# Tuning a minibinder against a fungal NADAR domain

A surface that mixes greasy side chains with acidic ones poses an awkward problem. A binder has to cover tryptophans and leucines without stranding the nearby aspartates and glutamates away from water with no polar partner. Our target, a NADAR domain-containing protein from Sordariomycetes, presents such a surface.

The target sequence: MVSSIVSTAFASQAEVQGSSHESGGNGGKVDETAGQASSSGVITLIMVIYIFRGHPYDTWDKRHVLAYFTSPDLPDFHETVHTQYKEEERRWVLDRMHREVKWYESRTYLNHVHAGAVKVARGQEMVPVDILAATPVGERPSDWNCQTFLYEGMQELVNRGFQTQEWYDSVTDEMLDKLLDGTLG

The starting minibinder, 63 residues long: MIKKLKDYLTEEEQKKLKKHGFITESSLYIYFEEEFVKKNGEESKKLLEKFAKKIKERLKEKE

Every structure and binding change here is a computational prediction rather than an experimental observation. Each round applies one or two swaps to the running best, and only improvements carry forward. Swaps always name binder residues.

1. Gain, loss or no change from L5F+I55L? No change is predicted. L5F puts an aromatic ring in a loop, while I55L moves the branch point of a side chain in helix 4. Neither this variant nor the start can be placed reliably on the target, so there are no contacts to compare. The start remains the running best.

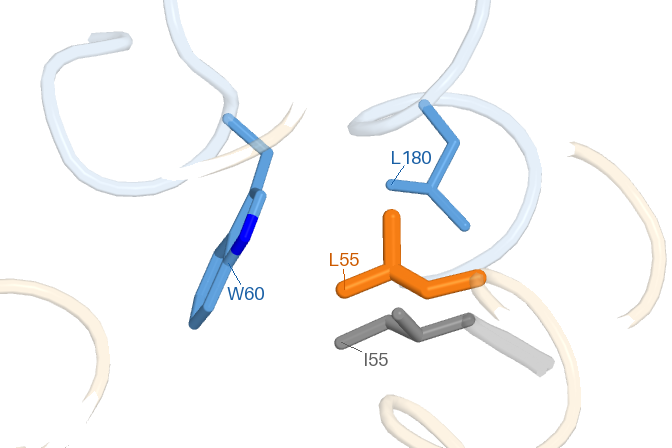
I55L beside target W60 and L180, with the old side chain in gray, the new one in orange and target residues in blue. Each close-up shows one of several predicted models, with close polar atoms joined by dashes; the discussion ignores those that don't recur across predictions.

2. Is K54E neutral as far as binding goes? No, it is predicted to be detrimental, and it is dropped. The swap turns a positive charge in helix 4 negative. Repulsion from the acidic target is a plausible cause, although neither version has a dependable bound structure to support that.

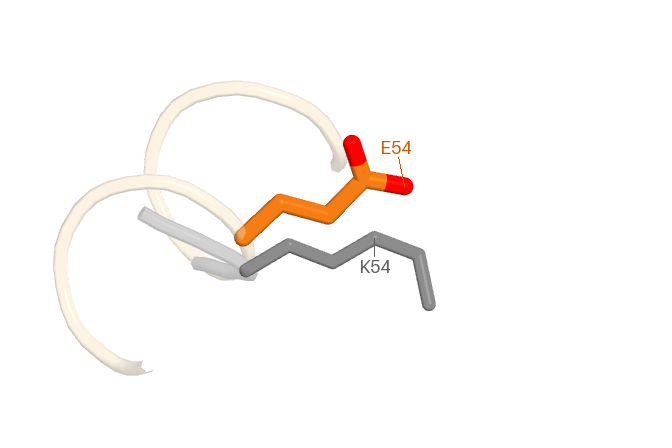
K54E, with the old binder overlaid on the new pose and no target residue near enough to draw.

3. If the running best acquires I30F+K50F, which way does binding move? Downward, the model says. Phenylalanines replace a loop isoleucine and a helix 4 lysine, adding bulk and removing a positive charge. The binder's placement stays uncertain, so contacts cannot explain the loss, and neither swap is kept.

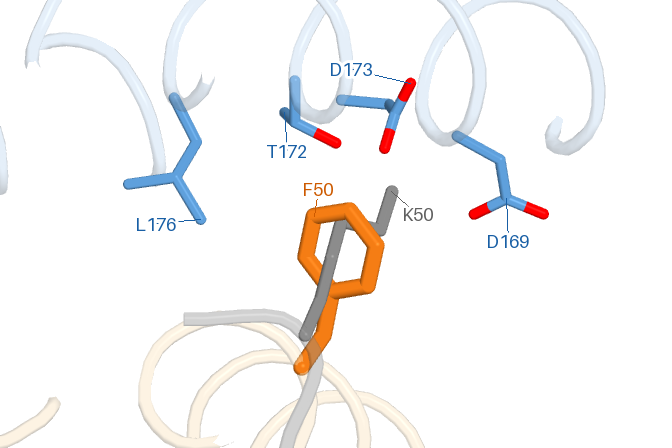
K50F with target D169, T172, D173 and L176.

4. Does binding go down after T24D? No, it is expected to stay level. Aspartate brings a negative charge to this loop in place of a neutral hydroxyl. There is still no trustworthy interface to read, and the start keeps its place.

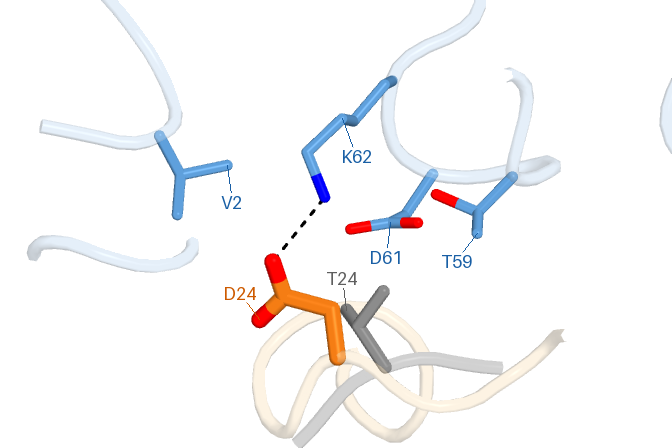
T24D with target V2, T59, D61 and K62.

5. Does F51I leave the target bound more firmly? Yes, more firmly in the prediction, and this variant becomes the running best. The binder now takes a well-defined position, with I51 in helix 4 resting against target W60, W144 and L176. Isoleucine is hydrophobic but smaller than phenylalanine, which suggests that the ring is too bulky to let the surfaces close.

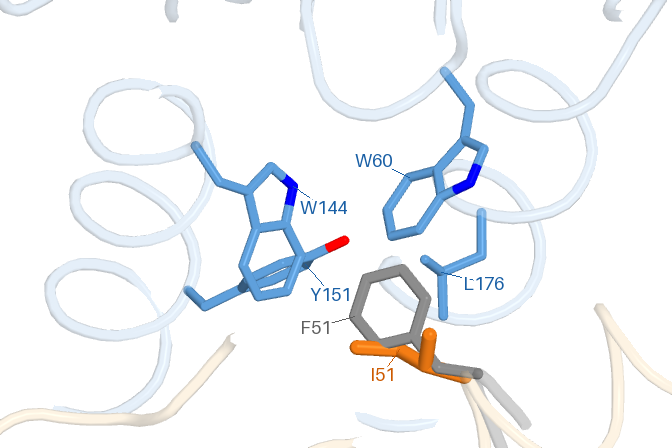
F51I with target W60, W144, Y151 and L176.

6. Does F36H+N40R bring a gain, a loss or no change? A predicted loss, so both are discarded. In the running best, F36 in helix 3 lies against target E152 and Q155, while loop residue N40 touches target Q155 and hydrogen-bonds to N159. With the swaps, the binder's placement becomes unreliable again. The more polar ring, the longer arginine or both may spoil the fit.

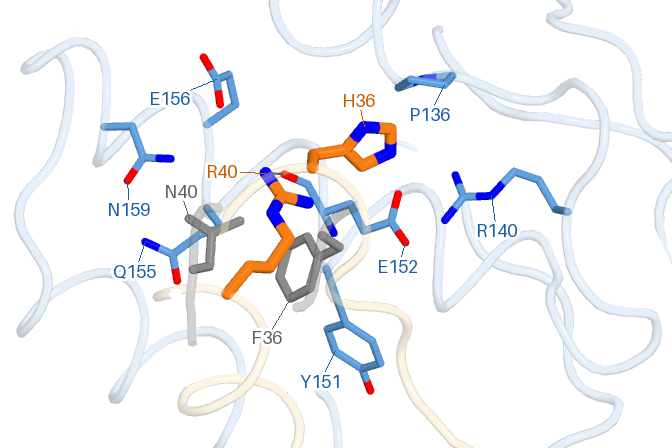
F36H and N40R with target residues including E152, Q155, E156 and N159.

7. Is L47K a neutral change? No, it is computed to be highly detrimental. L47 in helix 4 nestles against target Y151 and T172, whereas the lysine variant has no clear bound position. Burying a charge where a leucine fits is probably costly, even on an acidic target. L47 stays.

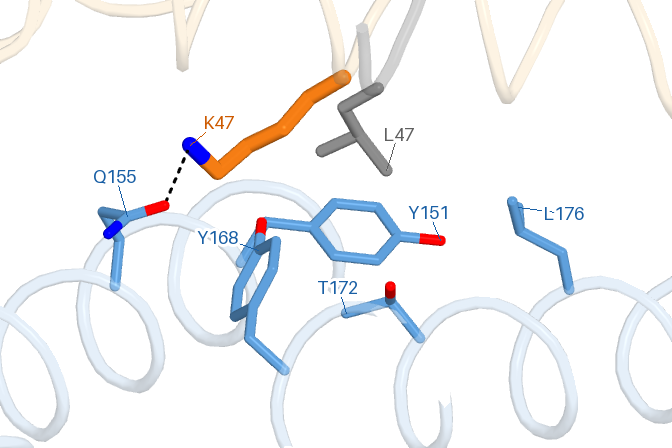
L47K with target Y151, Q155, Y168, T172 and L176.

8. Suppose the running best takes on I51A: where does binding go? Probably nowhere, as the prediction stays flat. Alanine keeps the contact with target L176 but no longer reaches W60 or W144. Elsewhere, binder Y31 and F32 gain contacts with target D143 and E152 respectively, and binder F22 loses its backbone hydrogen bond to target W60. Avoiding bulk at position 51 may matter more than filling the space. With no improvement, I51 remains.

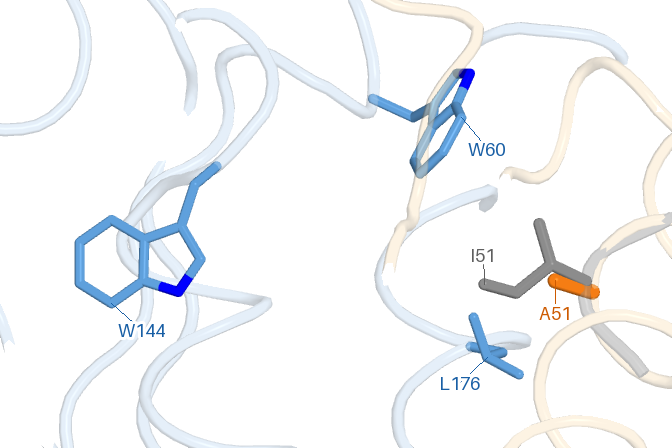
I51A with target W60, W144 and L176.

9. After F22L, does binding fall? No, predicted binding rises sharply, and F22L joins F51I in the running best. This loop position keeps its backbone hydrogen bond to target W60 and gives up the ring's contact with target L184. Meanwhile, binder F32 settles against target E152, and binder E33 forms a backbone hydrogen bond to the same glutamate. The smaller side chain may let the binder seat better, though these contacts only partly explain so large a gain.

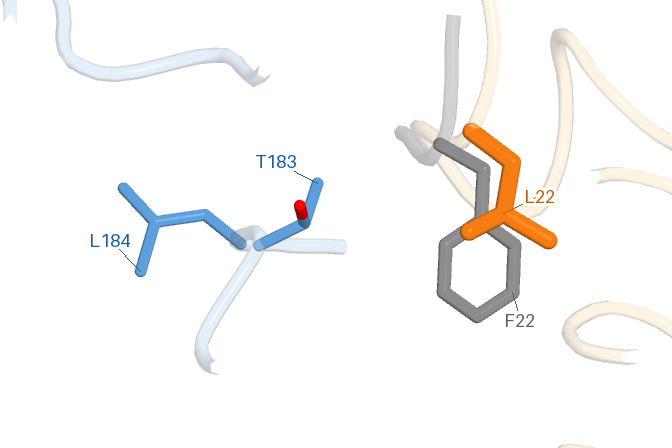
F22L with target T183 and L184.

10. Is the target held more firmly with Y31V+K50N? No, far less firmly in the model, and the pair is dropped. Loop residue Y31 leans on target R140 and W144, while valine only grazes that area. K50 in helix 4 hydrogen-bonds to target T172 and the backbone of D169; the shorter asparagine bonds to target D173 instead, still touching L176. Binder S26 switches its hydrogen bond from target D143 to target K62, and binder K46 gains a salt bridge to target D169. These new links apparently cannot replace the ring, the lysine's reach or both.

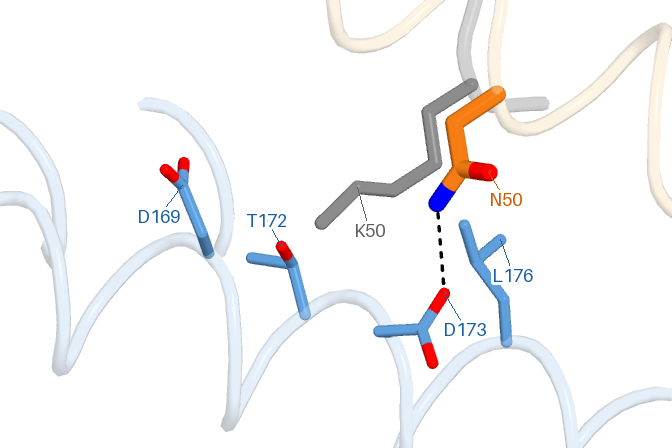
K50N with target D169, T172, D173 and L176.

11. Gain, loss or no change from T24Y+K62R? A large computed loss, so neither carries forward. T24 hydrogen-bonds to target D61, whereas tyrosine rests against target K62. At the binder's own position 62, in helix 4, arginine trades contacts with target G185 for hydrogen bonds to the backbone of T183 and L184. Binder Y29 and Y31 pick up packing, but S26, I30 and E33 lose links to target D143, W144 and E152 respectively. The bulky tyrosine may push this stretch out of place, although its effect is not isolated.

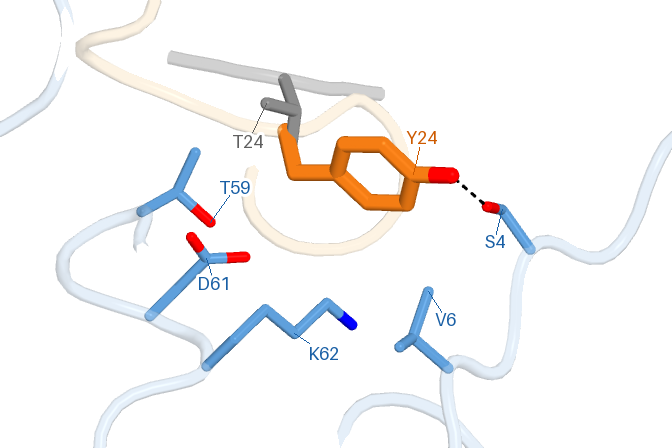
T24Y with target S4, V6, T59, D61 and K62.

12. Is L22S+I51Y neutral for binding? No, it is predicted to be very harmful and is set aside. L22 makes a backbone hydrogen bond to target W60, and I51 sits against target W60 and L176, but the variant has no dependable docking position. A ring at 51 would fit the crowding suspected in round 5, though the polar serine could also contribute.

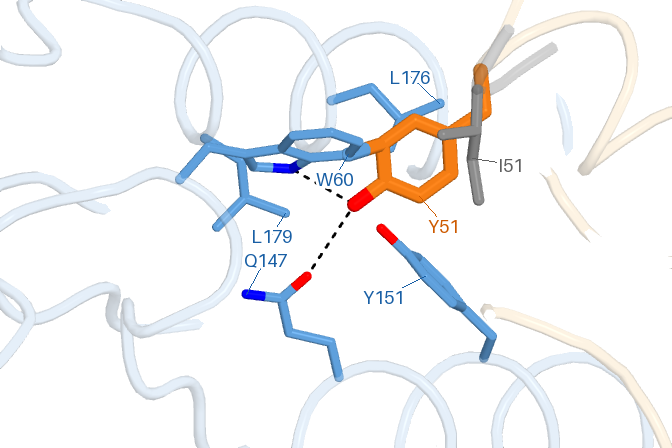
I51Y with target W60, Q147, Y151, L176 and L179.

13. Which way would binding move with Y29N+E33S? Upward, by the model's estimate, and both enter the running best. Position 29 in helix 2 only brushes target W144 before and after. Loop residue E33 forms a salt bridge with target R140 but also presses against the like-charged E152. Serine gives up the bridge, keeps the backbone hydrogen bond to target E152 and adds one through its hydroxyl. Binder S26 also gains packing on target D143 and hydrogen bonds to W144. Relief of charge repulsion is a reasonable explanation, but the credit belongs to the pair.

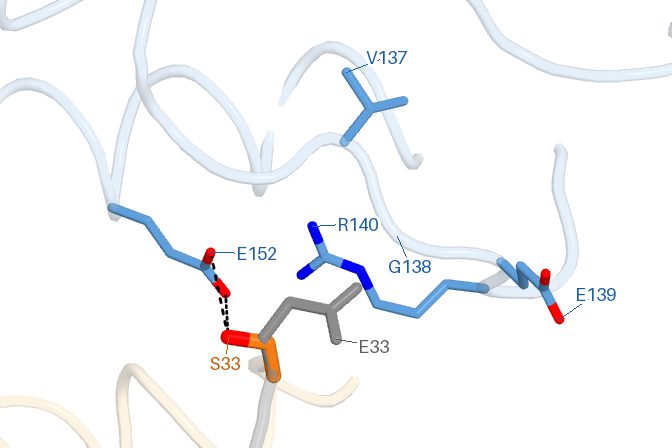
E33S with target V137, G138, E139, R140 and E152.

14. Does K62Q lower binding? No, it stays about level in the prediction. Binder K62 touches target G185 and hydrogen-bonds to its backbone, while glutamine makes no lasting contact. This link between chain ends probably contributes little, and the running best is unchanged.

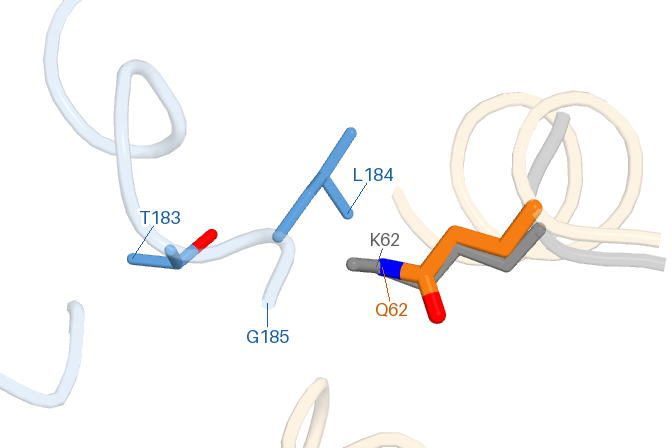
K62Q with target T183, L184 and G185.

15. Does F32N+K39L give a firmer grip than the running best? No, the modelled grip is much weaker, and both are rejected. Loop residue F32 covers target T148, Y151 and E152, and K39 in helix 3 forms a salt bridge with target E156. Neither replacement keeps a stable contact, and binder S26 loses its hold on target D143 and its backbone hydrogen bond to W144. Aromatic packing and a charge pair vanish together, so their costs cannot be separated.

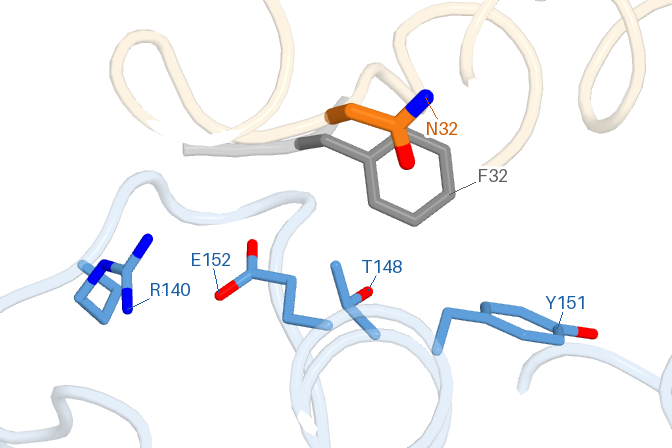
F32N with target R140, T148, Y151 and E152.

16. Is K62T a gain, a loss or no change? No change is expected, so lysine stays. Threonine lets go of target G185 and finds no regular partner. As with glutamine, the result suggests that this contact is dispensable.

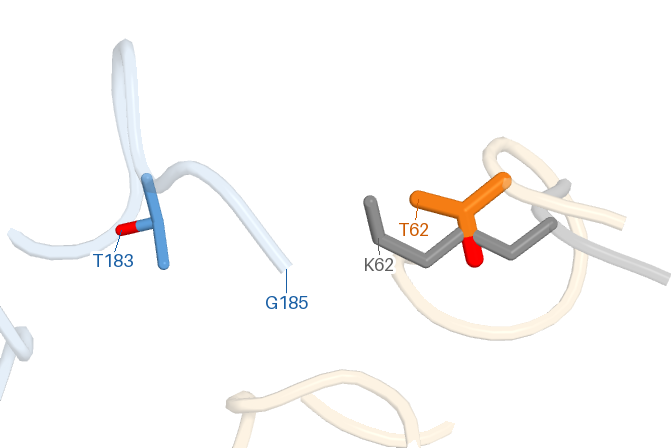
K62T with target T183 and G185.

The best design overall carries F22L+Y29N+E33S+F51I. It is predicted to bind far better than the start, with a well-defined interface.

Its sequence: MIKKLKDYLTEEEQKKLKKHGLITESSLNIYFSEEFVKKNGEESKKLLEKIAKKIKERLKEKE

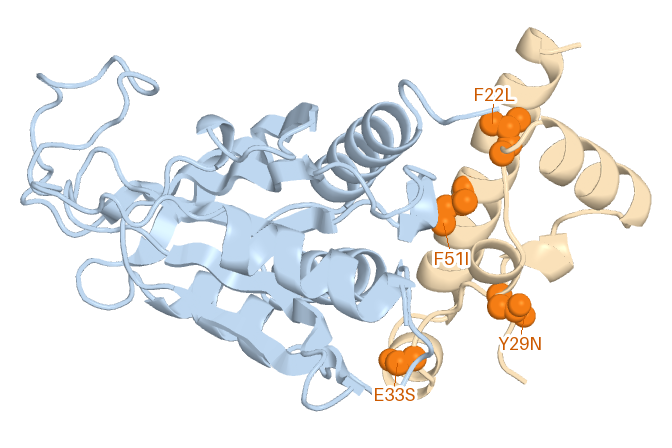
The whole final complex, with the target in pale blue, the binder in pale orange and side chains that differ from the start as orange spheres.

What does this target want? The predictions favor aliphatic side chains along helix 4: L47 against target Y151, Y168 and T172, a compact residue at 51 against target L176, and I55 against target W60 and L180. Binder I30, Y31, F32 and F36 extend the packing across target W60, W144, Y151 and E152, although the evidence for keeping them comes from paired swaps. Leucine is favored over phenylalanine at 22.

Around that core, the favored design uses small hydrogen-bonding side chains, with T24, S26 and S33 meeting target D61, D143 and E152, and N40 meeting target N159. Long, positive side chains serve the acidic rim: K39 pairs with target E156, K54 with D173 and D177, and R58 with D181, while K50 reaches target T172 and the D169 backbone. Binder position 62 tolerates glutamine or threonine.

The predictions argue against a lysine at 47, an aromatic ring at 51 and an acid at 54. More tentatively, they discourage adding bulk at 24 or removing the rings at 31 and 32.